# Designing a nanobody against Streptococcus suis SSU05_1322

The target is the UPF0346 protein SSU05_1322 from Streptococcus suis: MRRSFYSWLMTQRNPKSNEPVAILADYAFDESDFPKQSDNFDEVSRFLEESASFAFSMSDFDAIWEDYLGH

The starting nanobody, numbered sequentially along its chain, is: QVQLVESGGGLVQAGGSLRLSCAASGRTLEVAAYGWFRQAPGKEREIVGAINVKNGSTYYADSVRGRVTISRDYAQNTVYLQMNSLKPEDTAVYYCAARRYYSRRAVPDADKYLYWGQGTQVTVSS

All structures and effects on binding here are computed rather than measured, reflecting how a structure prediction model judges each interface.

## CDR2 and the near end of CDR3

What does N52L, in the nanobody's CDR2 loop, do to the starting design? It makes a far poorer predicted binder. Binder N52 donates or accepts a hydrogen bond with target S53, whereas the mutant cannot be placed reliably on the target. Leucine is similar in size but has no polar amide, so the loss of that bond is a likely cause.

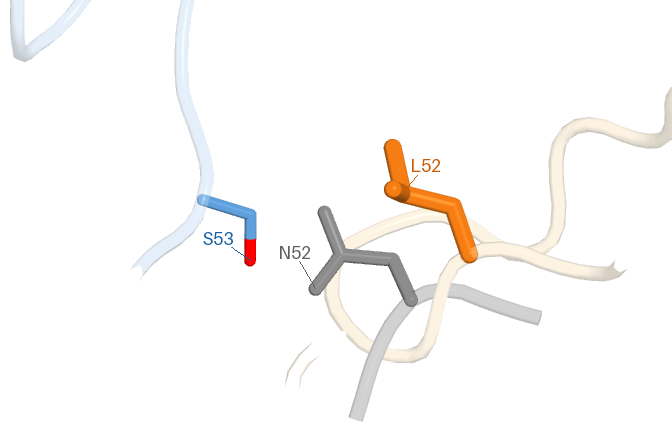
N52L beside target S53, with the old side chain in gray, the new one in orange and target residues in blue. Throughout, dashed lines are the polar contacts of just the one model drawn; only those that persist from model to model count as bonds in the text.

How does K54Q+R100F, spanning CDR2 and CDR3, compare? It scores below the start, which remains the baseline. Binder K54 hydrogen-bonds to the backbone of target F54. Binder R100 hydrogen-bonds to the target's N18 and S17 backbone, rests against its I23 and forms a salt bridge with its D26. The mutant has no dependable pose. Phenylalanine cannot replace arginine's polar interactions, but either mutation could be responsible.

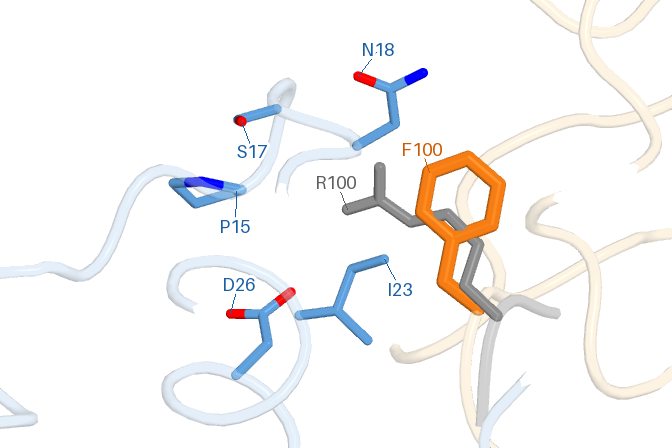
R100F among target P15, S17, N18, I23 and D26.

## The edge of CDR1

Does L29I, in CDR1, make a difference? The mutant scores about level with the baseline and is not kept. Leucine only grazes target A55, and isoleucine does the same. Moving a branch in a hydrophobic side chain probably matters little this far out on the rim.

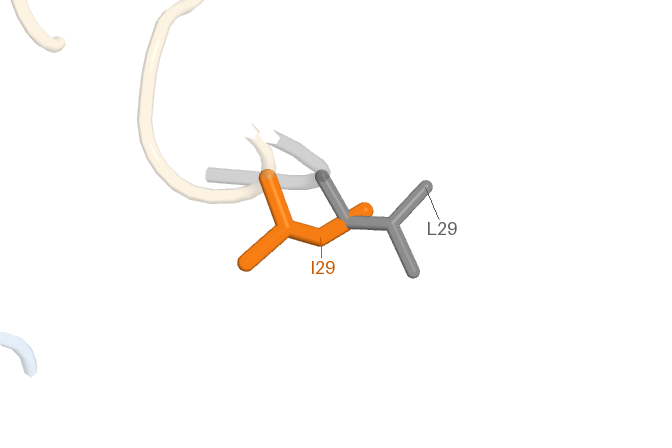
L29I, with no target residue near enough to be drawn.

## CDR3 and its neighboring loops

What comes of changing three CDR3 residues with R99Q+R100Y+Y102W? The result is a better predicted binder and becomes the baseline. Binder position 99 has no lasting target contact before or after. Y100 gives up arginine's hydrogen bonds and salt bridge and lies against target N18 and I23. Binder W102 keeps the backbone-to-backbone hydrogen bond with target S53 and now packs against that residue too.

Broad aromatic surfaces may suit these target loops well enough to offset the lost polar contacts, though no one mutation can take the credit.

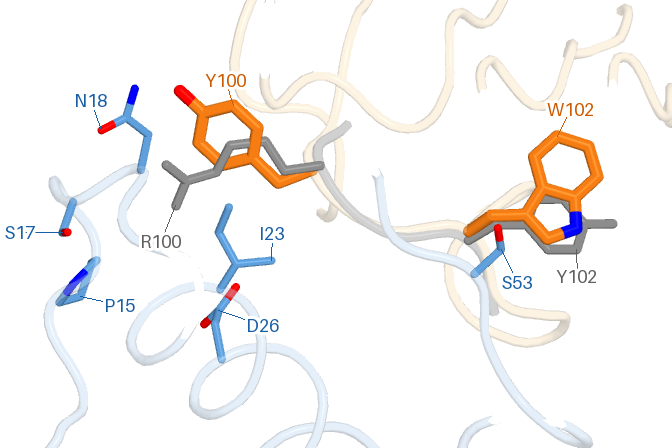
R100Y+Y102W with target S17, N18, I23, D26 and S53.

Where does Y100F+S103I land against this baseline? Far below it. Binder Y100 sits against target N18 and I23, and binder S103 against target Y27 and A52, but the mutant's placement is too uncertain to read. Both mutations remove a hydroxyl, and isoleucine also adds bulk. Crowding at 103 is plausible, although it cannot be separated from the change at 100.

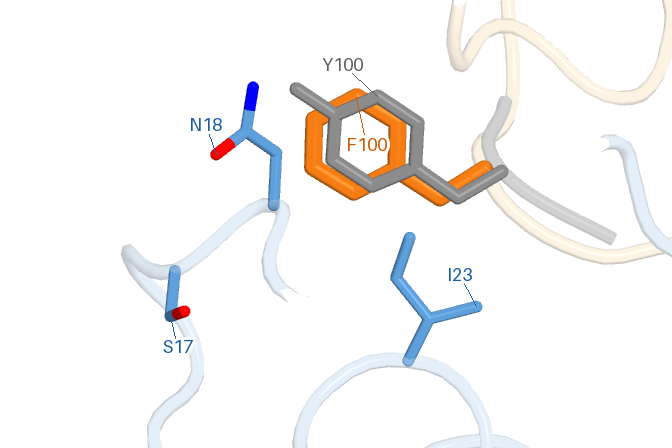
Y100F, laid onto the earlier design's pose, near target S17, N18 and I23.

What about Y101G+R105L, also in CDR3? This is a much poorer predicted binder, with no trustworthy pose. In the baseline, binder Y101 packs against target D26, Y27 and F54 and hydrogen-bonds to target D30, while binder R105 hydrogen-bonds to target S32. Glycine removes a ring that spans a target helix and loop, and leucine offers no side-chain hydrogen bond. Either loss could be costly.

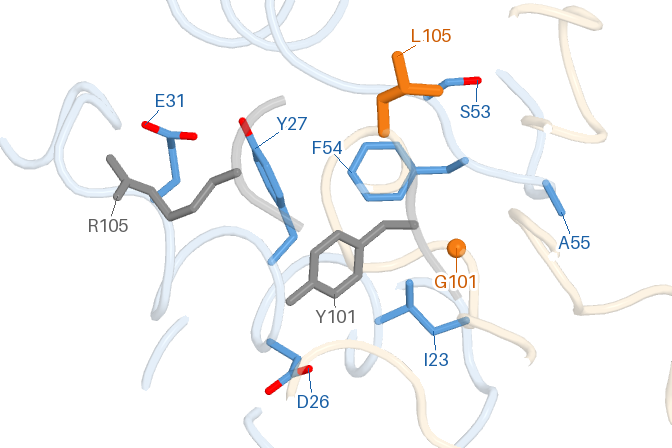
Y101G+R105L, overlaid on the earlier pose, with target residues including D26, Y27, E31 and F54.

How does the loop respond to S103T+D109N+D111E? The mutant scores below the baseline. Binder T103 meets target Y27 and A52 just as serine does, and binder positions 109 and 111 make no steady contact in either design. Elsewhere, the hydrogen bond from binder R105 to target S32 disappears. This suggests a small shift in the loop, without showing which mutation causes it.

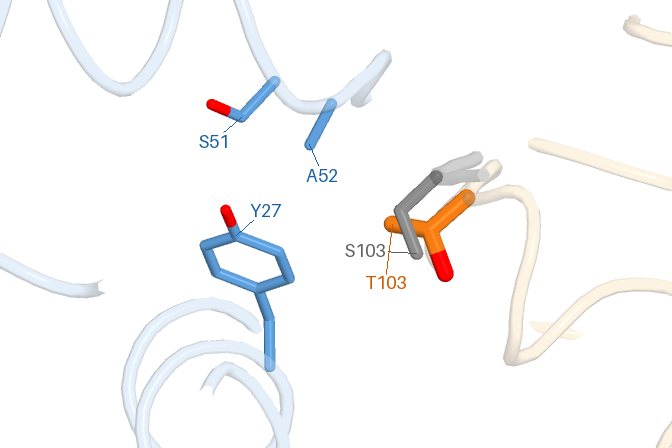
S103T next to target Y27, S51 and A52.

What happens when CDR2 and CDR3 change together in N52T+S103A+R104P? Predicted binding is far poorer, and no clear docking emerges. The mutations touch binder N52's hydrogen bond to target S53, binder S103's fit against target Y27 and A52, and binder R104's glancing contact with target S51. Proline restricts the backbone and might reshape CDR3, but the other two mutations are suspects as well.

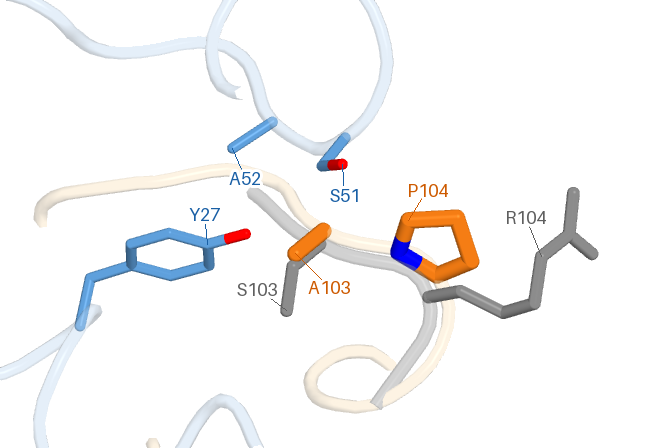
S103A+R104P facing target Y27, S51 and A52.

And L29G+S103R, which shrinks one side chain and enlarges another? It scores far below the baseline. Binder L29 merely brushes target A55, whereas binder S103 nestles against target Y27 and A52. A long, charged arginine may not fit there, and glycine could loosen CDR1. With the mutant's pose unresolved, both ideas remain inferences.

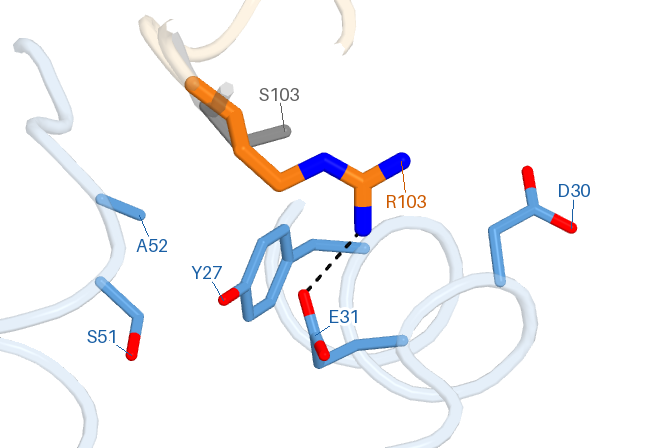
S103R with target Y27, D30, E31, S51 and A52.

How does N52F+Y100L+R105K fare? It is a far poorer predicted binder and lacks a reliable placement. Phenylalanine cannot reproduce binder N52's hydrogen bond with target S53, and leucine replaces the flat ring lying on target N18 and I23. Lysine keeps binder R105's charge but changes the group available to bond with target S32. The cost of each is unknown.

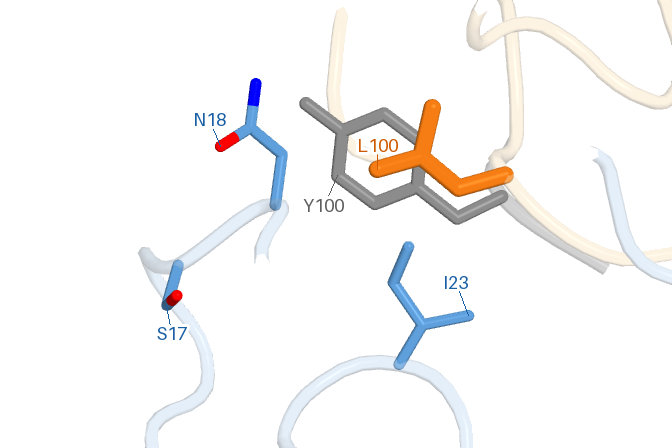
Y100L alongside target S17, N18 and I23.

## The middle of CDR3

What does Y101I do by itself? The score falls far below the baseline's. Tyrosine covers target D26, Y27 and F54 and hydrogen-bonds to target D30, while the isoleucine mutant finds no convincing pose. Because this mutation stands alone, it shows that the prediction depends on binder position 101. Hydrophobic character is apparently insufficient without tyrosine's ring, reach or hydroxyl.

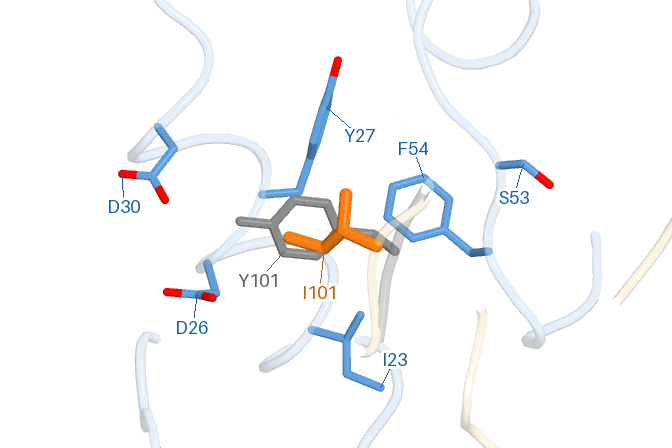
Y101I, set on the earlier pose, among target I23, D26, Y27, D30, S53 and F54.

What if W102L+R104Y removes one aromatic ring and adds another nearby? A much poorer predicted binder results, its position on the target uncertain. Binder W102 packs against target S53 and bonds to it through the backbone, while binder R104 only skims target S51. Leucine offers less packing surface, which may matter, though the new tyrosine could also disturb the loop.

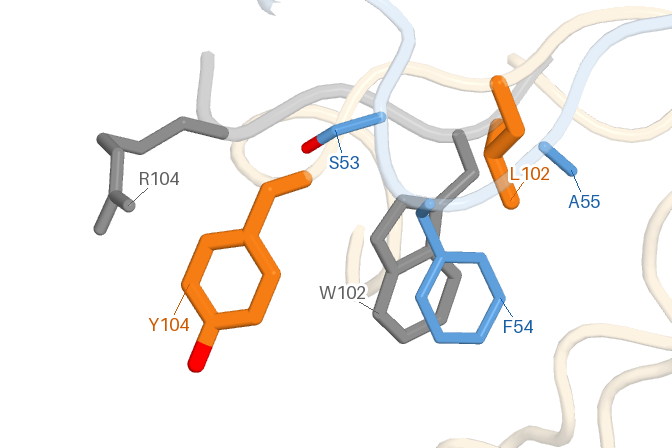
W102L+R104Y near target S53, F54 and A55.

How is a positive charge received when Y101R introduces it? The mutant scores far below the baseline. Arginine might seem a natural partner for target D26 and D30, both of which the tyrosine contacts, yet no credible complex is predicted. The site also includes the aromatic target residues Y27 and F54, so tyrosine's shape probably counts for more than an opposite charge.

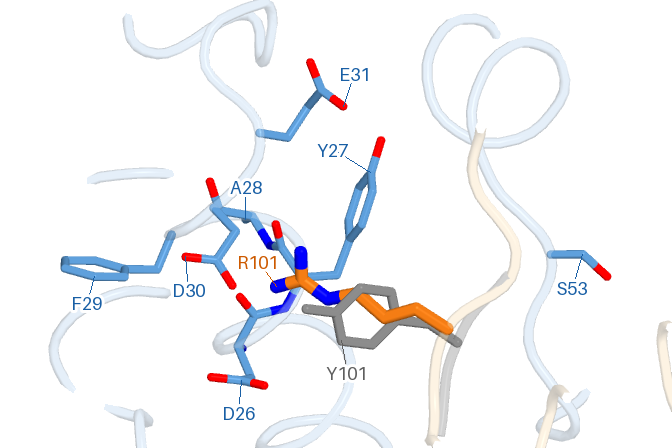
Y101R, superimposed on the earlier pose, with target residues including D26, Y27, D30 and E31.

What follows from V31D+N52Y+Y101D, with a mutation in each CDR? This too is a far poorer predicted binder without a settled pose. Binder V31 has only a faint contact with target A55, but N52 bonds to target S53, and Y101 lies across target D26, Y27 and F54. Aspartate at 101 would remove the ring and put negative charge near target D26 and D30. Repulsion is plausible, though this mutant does not isolate it.

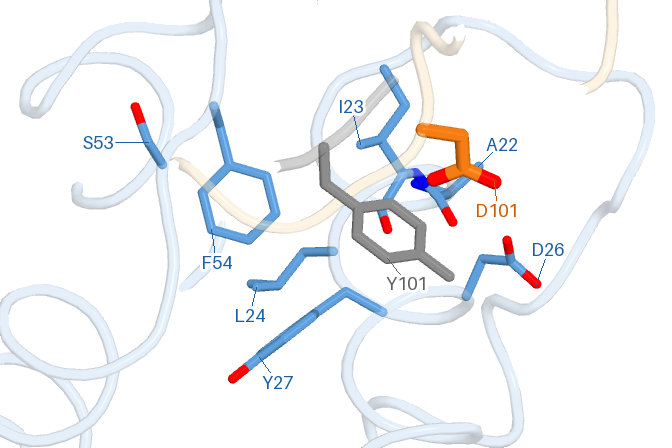
Y101D, placed on the earlier pose, near target I23, D26, Y27, S53 and F54.

What is the effect of exchanging rings with W102H? It leaves the design far below the baseline, and the docking becomes unreliable. Tryptophan packs against target S53 and shares a backbone hydrogen bond with it. Histidine has the same backbone atoms, so the side chain seems decisive. A larger aromatic, whether tryptophan or the original tyrosine, may help hold that backbone in place.

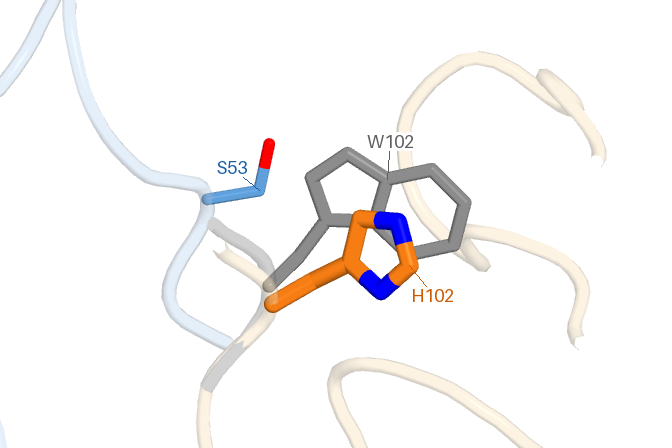
W102H beside target S53.

How does S103G, which removes a small side chain, turn out? It gives a much poorer predicted binder. Serine fits against target Y27 and A52, while the glycine mutant cannot be confidently positioned. Lost packing or extra loop flexibility could explain this. Mutants carrying alanine, threonine, isoleucine or arginine here also score lower, which fits a specific preference for serine, although all of those include other mutations.

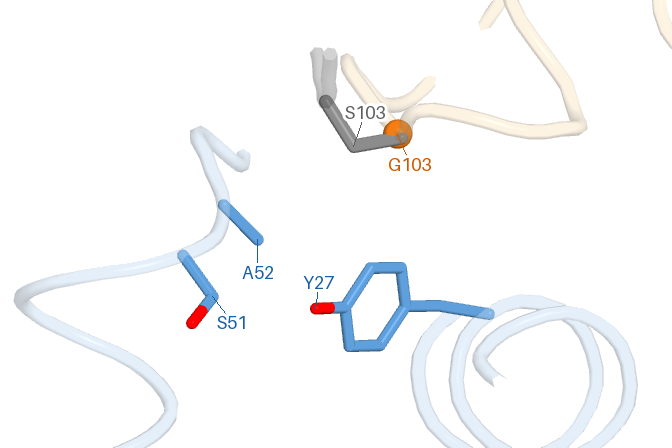
S103G opposite target Y27, S51 and A52.

## CDR1 and the target loop around N18

What does R27Y bring to the binder's CDR1? It scores above the baseline and is carried forward. The arginine scarcely reaches target N18, whereas the binder's new Y27 packs against it. A flat ring can lie along an asparagine side chain, and this fuller contact is a reasonable explanation for the gain.

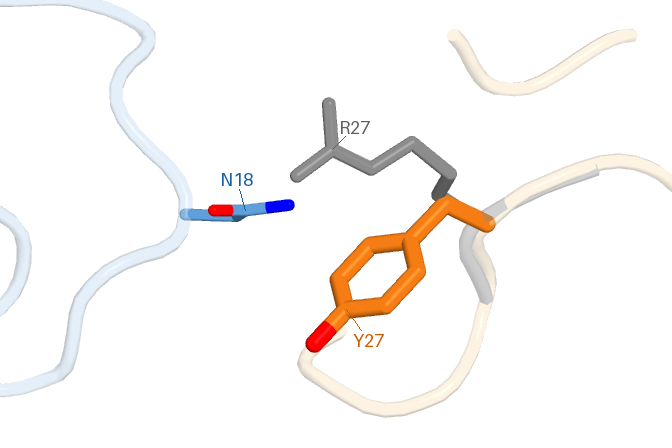
Binder mutation R27Y next to target N18.

With that tyrosine in place, how does E30I compare? It scores about the same, so the baseline stands. Binder E30 packs against target N18 and I23, and isoleucine retains only the N18 contact. Neither the negative charge nor the contact with target I23 appears essential at this position.

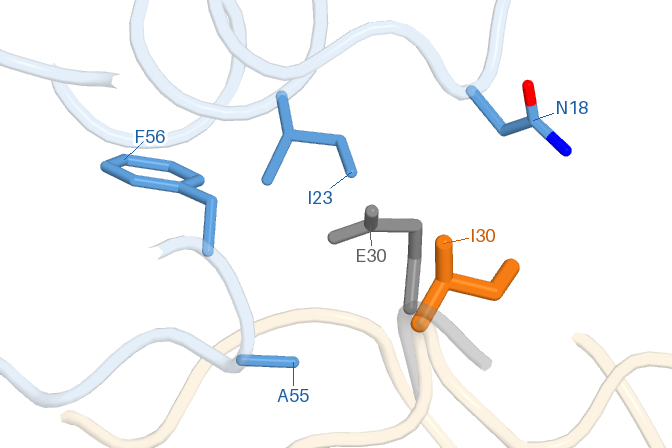
E30I with target N18, I23, A55 and F56.

And what of the pair E30I+Y34M? It is a better predicted binder and becomes the baseline. Binder position 30 leaves target N18 and I23 and just brushes target A55, while position 34 has no steady target contact as either tyrosine or methionine. Elsewhere, binder Y100 gains packing and a backbone-to-backbone hydrogen bond with target A55, and binder W102 loses its packing against target S53.

Since E30I alone changes little, the gain points to Y34M, acting either alone or together with I30. Its effect is presumably indirect, perhaps altering how CDR3 sits on the nanobody.

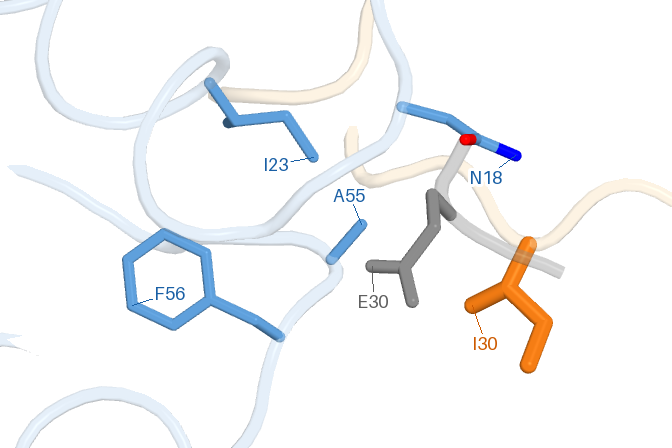
E30I in the paired mutant, with target N18, I23, A55 and F56.

## The interface as a whole

The best design overall carries R27Y+E30I+Y34M+R99Q+R100Y+Y102W. It is a far better predicted binder than the start, although confidence in its modelled interface is only moderate.

Its sequence is: QVQLVESGGGLVQAGGSLRLSCAASGYTLIVAAMGWFRQAPGKEREIVGAINVKNGSTYYADSVRGRVTISRDYAQNTVYLQMNSLKPEDTAVYYCAAQYYWSRRAVPDADKYLYWGQGTQVTVSS

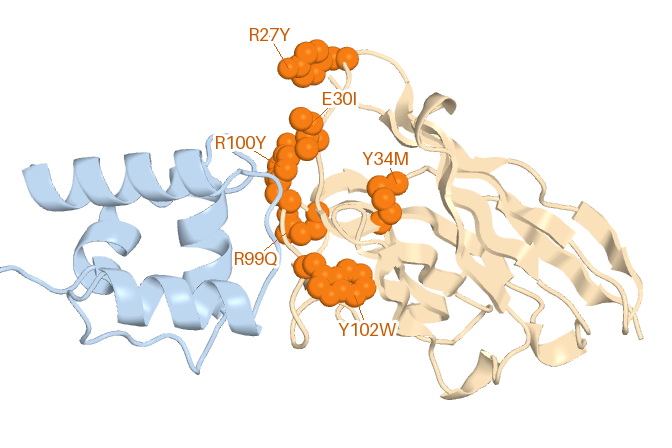
The whole final complex, with the target in pale blue, the binder in pale orange and side chains that differ from the start as orange spheres.

The predictions favor an aromatic stretch in CDR3 followed by a serine. Binder Y100 covers target N18, I23 and A55 and bonds to the A55 backbone. Binder Y101 lies against target D26, Y27 and F54, binder W102 pairs its backbone with target S53, and binder S103 fits against target Y27. In CDR2, the preference is for a small polar N52 that hydrogen-bonds to target S53. Single mutations give the clearest support for the choices at 52, 101, 102 and 103.

Around this core, the best design keeps a positive R105, which forms salt bridges with target E31 and D33 and hydrogen-bonds to target S32. Binder A32, K54, K112 and L114 rest against target F54, S53, D30 and K16, respectively. The predictions also favor tyrosine at binder position 27 and methionine at 34 alongside I30, though none of these is among the final model's main contacts.

They argue against replacing binder N52 with leucine, trading Y101 for an aliphatic or charged residue, shrinking W102 to histidine, or reducing S103 to glycine. Larger residues at 103 also look unfavorable, though that evidence comes only from combined mutations.